The target is a DUF7344 domain-containing protein from Haloplanus salinus.

Target sequence: MDPHSSDVDTEAFDVQSHHIDTVFDLLRDRRRRYVLYALDDADGSVVPLEDVVEAVLTYEASVGETGERPPGQVVRTNLVHAHLPRLSSAGVIERNARTGEIRVDAHPLLDEWLGRVRSLEHE

Starting minibinder sequence: PSEFDEVLREAAEASPIARFFAEVFREHAERLRRAGLPEEERRFTESAVEVLADLIPGRRAERARRQ

All structures and binding effects described here come from computation rather than measurement.

## Variant 1: position 35

The starting binder is the first working design. Its Ala35, in helix 2, rests against target Phe13 and is changed by p.Ala35Ile. The calculation strongly disfavors this variant. Ile35 still meets Phe13, but the salt bridge from binder Arg43 to target Asp14 disappears. A β-branched side chain may fit poorly here and shift neighboring contacts.

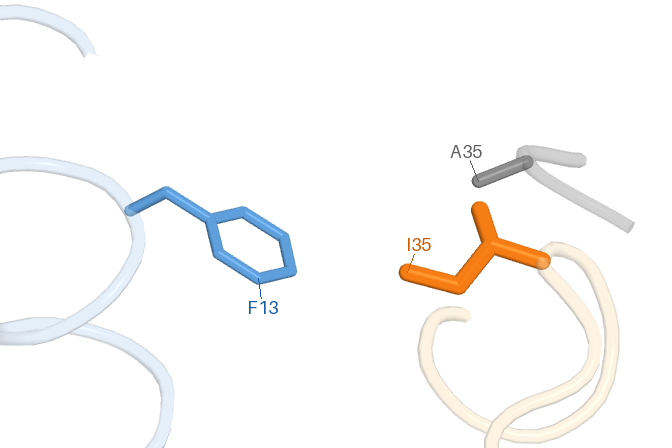
The p.Ala35Ile site beside target Phe13, with the old side chain gray, the new one orange and target residues blue. Each close-up shows one of several predicted models, with close polar atoms joined by dashes; the description keeps to bonds found in a majority of the models.

## Variant 2: position 51

In helix 3, p.Val51Phe replaces a valine lying against target Phe24. The variant scores far below the working design, and no reliable binding pose emerges. The added ring may be too bulky to sit beside Phe24.

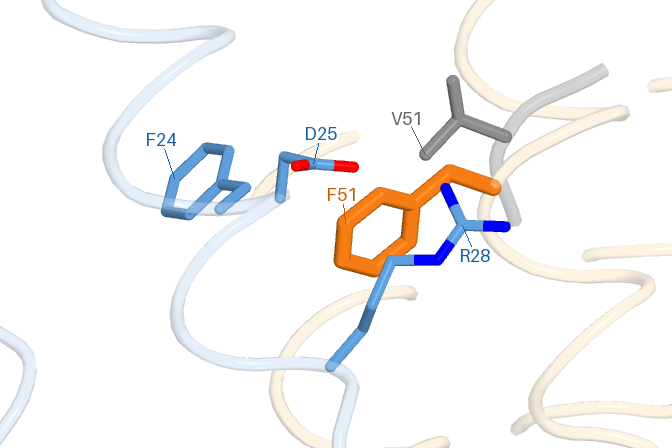
The p.Val51Phe site with target Phe24, Asp25 and Arg28.

## Variant 3: positions 24, 28 and 37

This variant combines p.Val24Gln, p.His28Phe and p.Leu37Asn. Binder Val24 touches target Trp113, His28 lies along target Gln16, Ser17 and Ile20 and hydrogen-bonds to Ser17, and the loop residue Leu37 covers target Thr10 and Phe13.

The combination is disfavored. Gln24 contacts target Phe24 and Trp113, Phe28 meets Phe13 and Ile20, and Asn37 only grazes target Asp14. Losing the histidine's hydrogen bond and the leucine's hydrophobic cover could both contribute.

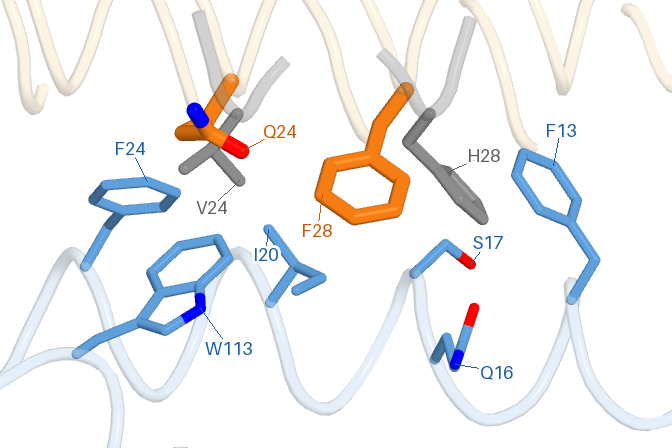
The p.His28Phe and p.Val24Gln sites with target Phe13, Gln16, Ser17, Ile20, Phe24 and Trp113.

## Variant 4: positions 28, 44 and 51

Here p.His28Leu and p.Phe44Gln change residues that contact target Ser17 and Ile20, while p.Val51Trp changes a neighbor of target Phe24. The calculation strongly disfavors the set and cannot place the binder with confidence. Tryptophan may crowd the interface, as suspected for Phe51, but a hydrogen-bonding group and an aromatic ring are removed at the same time.

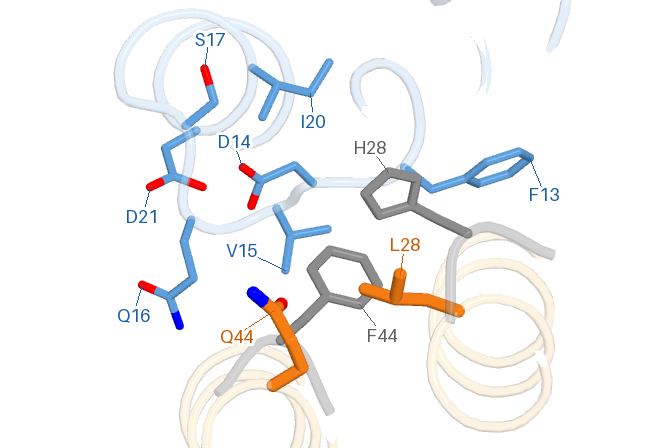
The p.His28Leu and p.Phe44Gln sites with target residues including Phe13, Gln16, Ser17 and Ile20.

## Variant 5: positions 28, 40 and 44

The mutations are p.His28Phe, p.Glu40Gln and p.Phe44Leu. Binder His28 and Phe44 share target Ser17 and Ile20, and Glu40 touches target Thr10. Together the mutations score below the working design.

Phe28 keeps Gln16 and Ile20 of the target but cannot hydrogen-bond to Ser17. Gln40 shifts to target Asp14, and Leu44 only brushes Ser17 and Asp21. Looser packing along this target helix is a plausible cause.

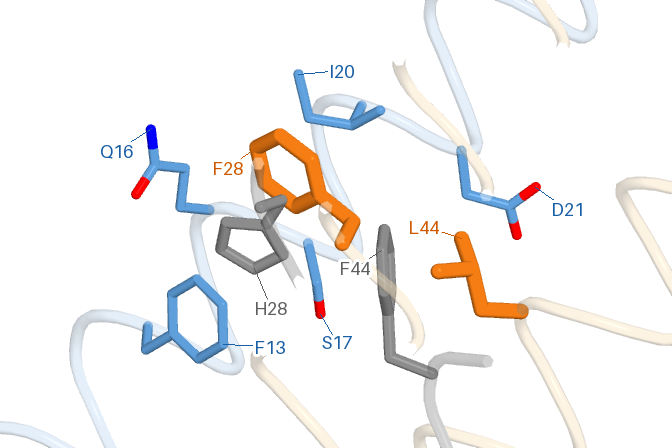
The p.His28Phe and p.Phe44Leu sites with target Phe13, Gln16, Ser17, Ile20 and Asp21.

## Variant 6: position 51

With p.Val51Thr, the valine beside target Phe24 becomes a polar residue of similar shape. The variant scores about level with the working design and is not kept. Thr51 contacts target Phe24 and Arg28, suggesting that compactness matters more here than strict hydrophobicity.

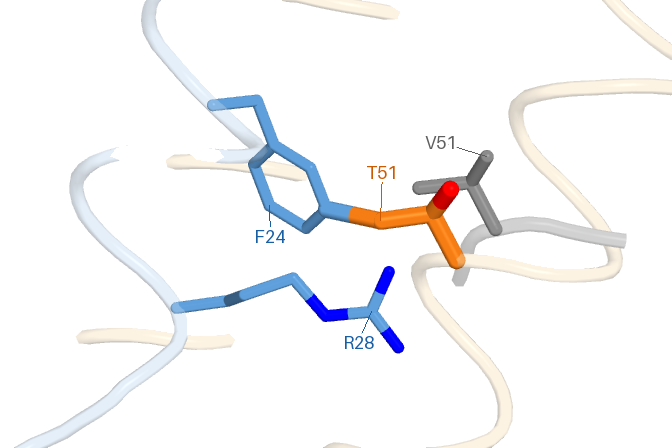
The p.Val51Thr site with target Phe24 and Arg28.

## Variant 7: positions 20, 35 and 37

This variant carries p.Phe20Arg, p.Ala35Asp and p.Leu37Ile. Binder Phe20 nestles among target Trp113, Arg116, Val117 and Leu120, while Ala35 and Leu37 both touch target Phe13. It scores far below the working design, with no dependable pose. Charges now face two largely hydrophobic patches, a likely penalty, although no single mutation can be blamed.

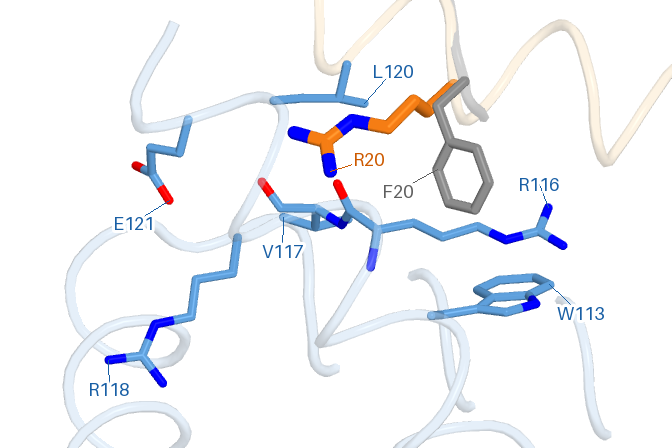
The p.Phe20Arg site, with the variant laid onto the earlier design's pose, near target Trp113, Arg116, Val117 and Leu120.

## Variant 8: position 21

Binder Phe21, in helix 2, spans target Phe24, Leu27, Trp113 and Val117. Its replacement by p.Phe21Asn is strongly disfavored, and the binder's placement becomes uncertain. A small polar amide probably cannot fill this hydrophobic pocket or repay the cost of leaving water.

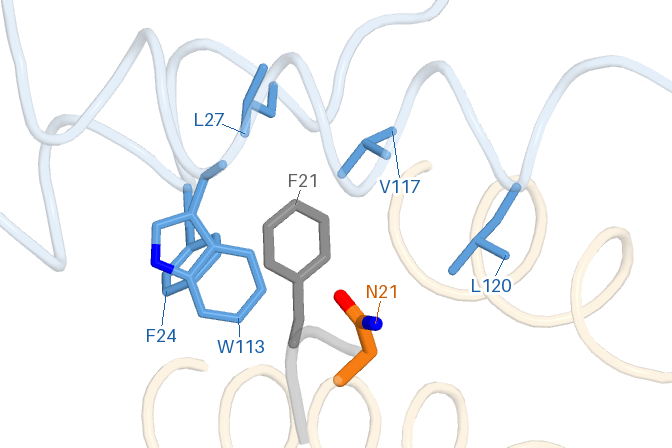
The p.Phe21Asn site with target Phe24, Leu27, Trp113, Val117 and Leu120.

## Variant 9: position 24

The mutation p.Val24Ile adds a methylene group to the binder residue touching target Trp113. Modest as that is, the variant scores far below the working design and yields no trustworthy pose. The fit may be tight, though the longer Gln24 retained a pose in variant 3, so size alone is an incomplete explanation.

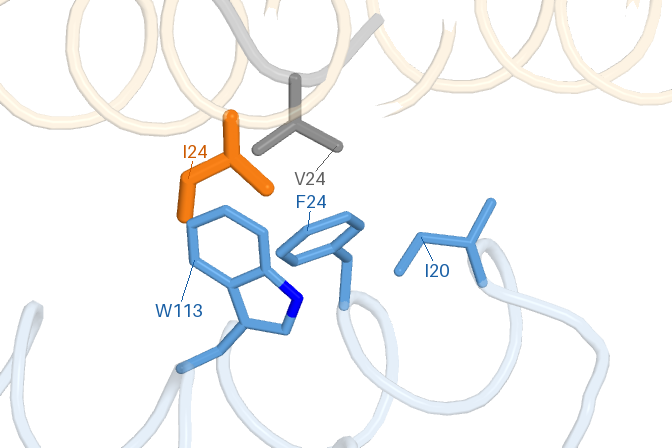
The p.Val24Ile site with target Ile20, Phe24 and Trp113.

## Variant 10: positions 21, 44 and 55

Here p.Phe21Ile, p.Phe44Tyr and p.Leu55Ile arrive together. Binder Phe21 fills the pocket between target Phe24 and Trp113, Phe44 lies on target Ser17 and Ile20, and Leu55 touches Phe24. The calculation strongly disfavors them and settles on no convincing complex. Alongside variant 8, this hints that position 21 needs its ring, but the other mutations may share responsibility.

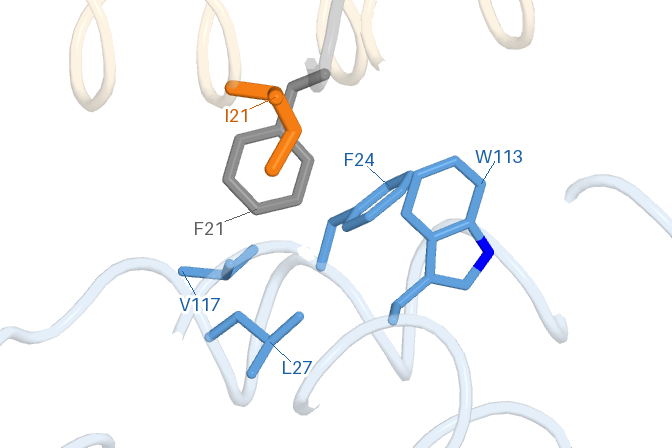
The p.Phe21Ile site with target Phe24, Leu27, Trp113 and Val117.

## Variant 11: position 24

In p.Val24Leu, the valine against target Trp113 gives way to a side chain that branches farther from the backbone. This variant scores far below the working design, again without a reliable pose. Since isoleucine fares similarly, the site seems to accommodate larger branched hydrophobic residues poorly.

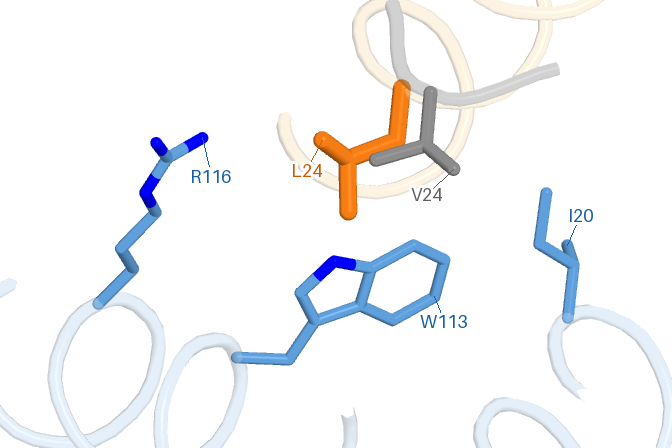
The p.Val24Leu site with target Ile20, Trp113 and Arg116.

## Variant 12: position 58

Binder Gly58, in helix 3, has no consistent target contact and is changed by p.Gly58Met. The calculation favors this variant, which becomes the working design.

Met58 makes no lasting contact either. Elsewhere, binder Phe20 and Val24 gain target Phe24, while other contacts lapse, including that of binder Phe21 with target Trp113. These shifts offer no clear explanation. Methionine suits a helix better than flexible glycine does, so it may stabilize the binder itself.

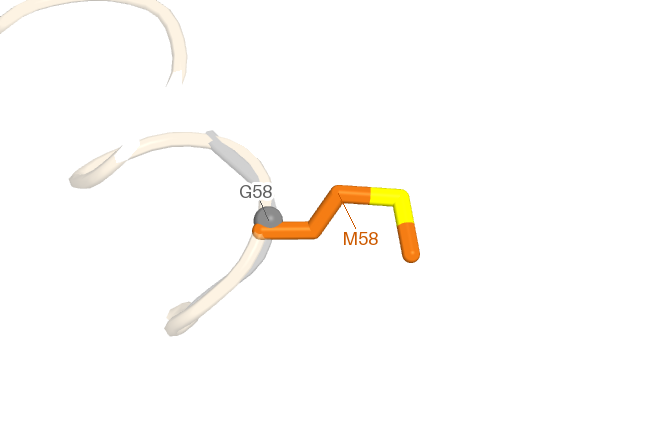
The p.Gly58Met site, with the old binder laid onto the new pose and no target residue close enough to be drawn.

## Variant 13: positions 31, 32 and 51

The mutations are p.Arg31Glu, p.Leu32Ile and p.Val51Pro. In the working design, Arg31 hydrogen-bonds to target Gln16, Leu32 touches target Phe13, and Val51 meets target Phe24 and Arg28. The variant scores above that design, and all three mutations are carried forward.

Glu31 only skims Phe13, Ile32 stays against it, and Pro51 sits on Phe24. Binder Phe21 also regains target Trp113 and Val117. Compact proline may reshape helix 3 and help seat that ring, but its contribution is not isolated.

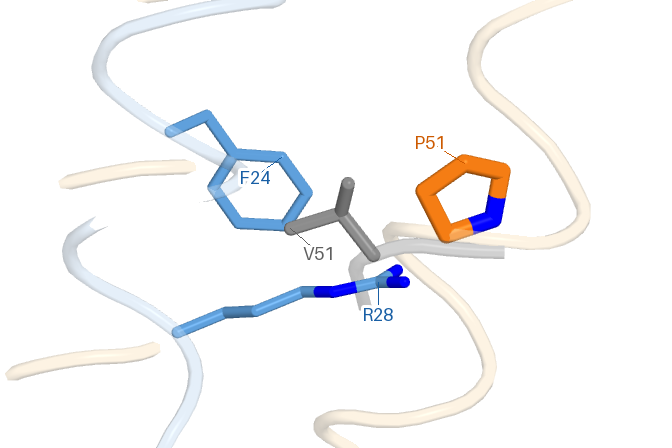
The p.Val51Pro site with target Phe24 and Arg28.

## Variant 14: positions 1, 55 and 59

This variant combines p.Pro1Glu, p.Leu55Phe and p.Arg59Glu. Binder Leu55 touches target Phe24, whereas neither Pro1 at the N-terminus nor Arg59 in helix 3 has a stable target contact. Favored by the calculation, the variant becomes the working design.

Glu1 remains without a partner, but Phe55 reaches both Phe24 and Arg28 of the target. Glu59 forms a salt bridge with target Arg33, and the unchanged binder Glu62 gains one with target Arg30. Broader packing and a better charge match to this arginine-rich stretch may both help.

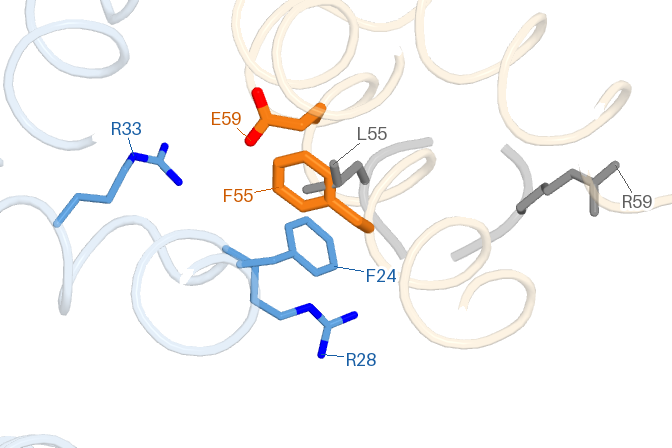
The p.Leu55Phe and p.Arg59Glu sites with target Phe24, Arg28 and Arg33.

## Variant 15: position 19

The mutation p.Arg19Lys keeps the positive charge of a helix 2 residue that grazes target Glu123. The calculation is essentially indifferent, so Arg19 stays. Lys19 has no persistent target contact, suggesting that this marginal interaction contributes little.

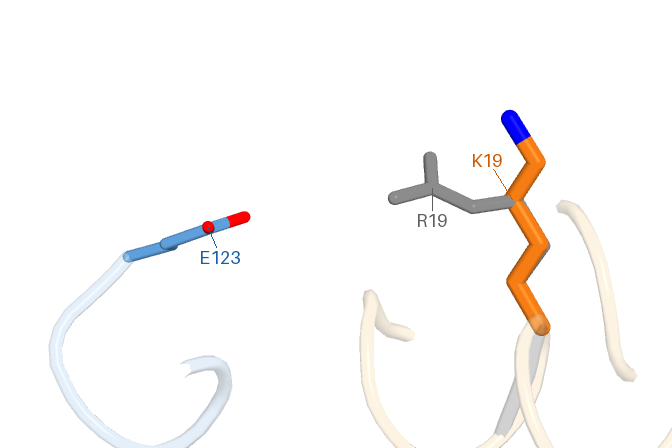
The p.Arg19Lys site with target Glu123.

## Variant 16: positions 44, 51 and 55

Helix 3 receives p.Phe44Tyr, p.Pro51Gln and p.Phe55Leu. Binder Phe44 contacts target Ser17 and Ile20, Pro51 touches target Phe24 and accepts a backbone hydrogen bond from target Arg28, and Phe55 lies against both Phe24 and Arg28. This variant scores below the working design.

Tyr44 keeps only Ser17, and Leu55 only Phe24. Gln51 still touches Phe24 and hydrogen-bonds to target Asp21, but the bond to Arg28 is gone, and binder Leu52 leaves Phe24. The new polar contact apparently does not offset these losses.

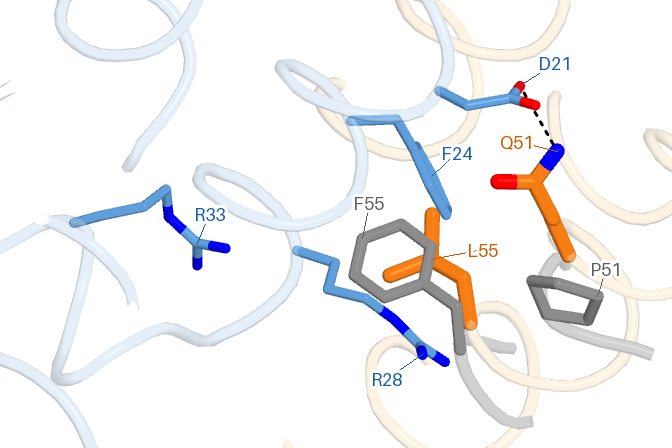
The p.Pro51Gln and p.Phe55Leu sites with target Asp21, Phe24, Arg28 and Arg33.

## Variant 17: positions 25, 44 and 51

Here the mutations are p.Phe25Asn, p.Phe44Thr and p.Pro51Ile. Binder Phe25 covers target Ile20 and Phe24, Phe44 covers Ser17 and Ile20, and Pro51 engages Phe24 and Arg28. The calculation strongly disfavors the combination.

Asn25 hardly reaches Ile20, Thr44 hardly reaches Ser17, and Ile51 keeps Phe24 without the Arg28 hydrogen bond. Binder Arg43 also loses its salt bridge to target Asp14. Removing both rings probably leaves Ile20 poorly buried.

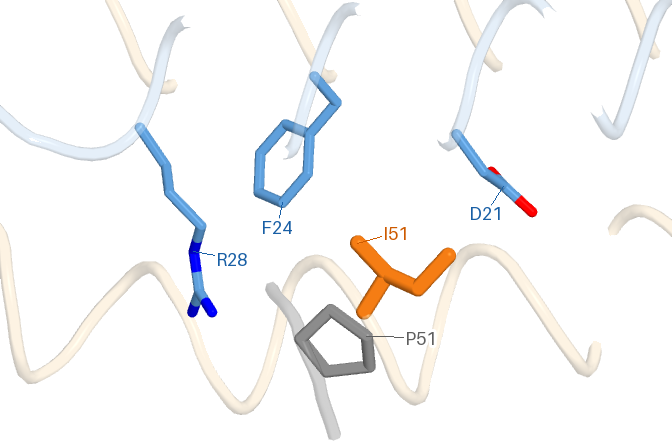
The p.Pro51Ile site with target Asp21, Phe24 and Arg28.

## Variant 18: positions 25, 35 and 52

This variant brings p.Phe25Tyr, p.Ala35His and p.Leu52Phe. Binder Phe25 touches target Ile20 and Phe24, Ala35 touches target Phe13, and Leu52 touches Phe24. It scores about the same as the working design and is not adopted.

All these contacts persist, and Tyr25 adds a hydrogen bond to target Asp21. That bond may merely replace bonds to water, or the mutations may offset one another. The tolerance of His35 suggests that Ile35 suffers from shape more than size.

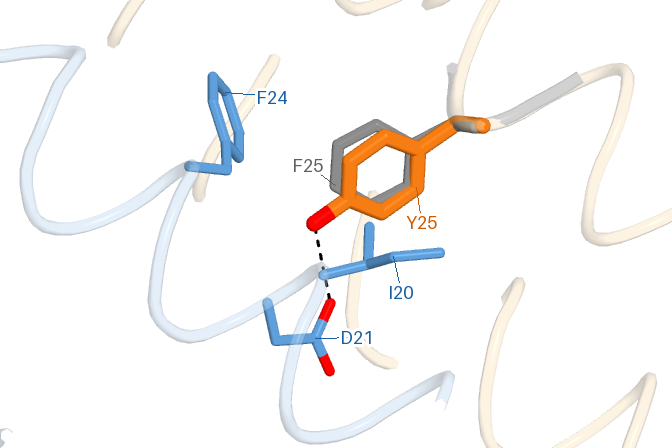
The p.Phe25Tyr site with target Ile20, Asp21 and Phe24.

## The final design and what the target wants

The best design overall is variant 14, which carries p.Pro1Glu, p.Arg31Glu, p.Leu32Ile, p.Val51Pro, p.Leu55Phe, p.Gly58Met and p.Arg59Glu. It scores far above the starting binder, and its interface is predicted with confidence.

Final sequence: ESEFDEVLREAAEASPIARFFAEVFREHAEEIRRAGLPEEERRFTESAVEPLADFIPMERAERARRQ

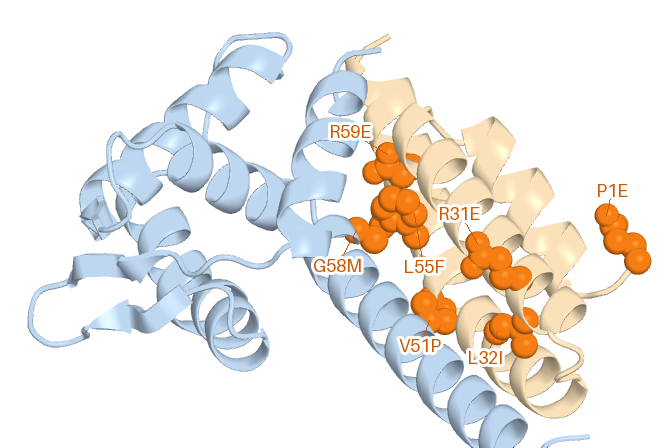
The final complex, with the target pale blue, the binder pale orange and side chains that differ from the start as orange spheres.

The predictions favor a hydrophobic core on binder helix 2. Phe20 and Phe21 cover target Trp113 and Val117, flanked by binder Pro16 and Ile17 at target Leu120. Around target Ile20, the preferred arrangement has an aromatic residue at binder position 25, Phe44, and His28 with its hydrogen bond to target Ser17. The strongest evidence is for keeping Phe21 and Val24, where single mutations are heavily disfavored; the other preferences rest on contacts or combined mutations.

Along helix 3, the calculation favors designs with a compact residue at 51, Phe55 against target Phe24 and Arg28, methionine rather than glycine at 58, and glutamates at 59 and 62 facing target Arg33 and Arg30. It argues against small polar or charged replacements for the core rings, isoleucine or leucine at 24, isoleucine at 35, and bulky aromatics at 51.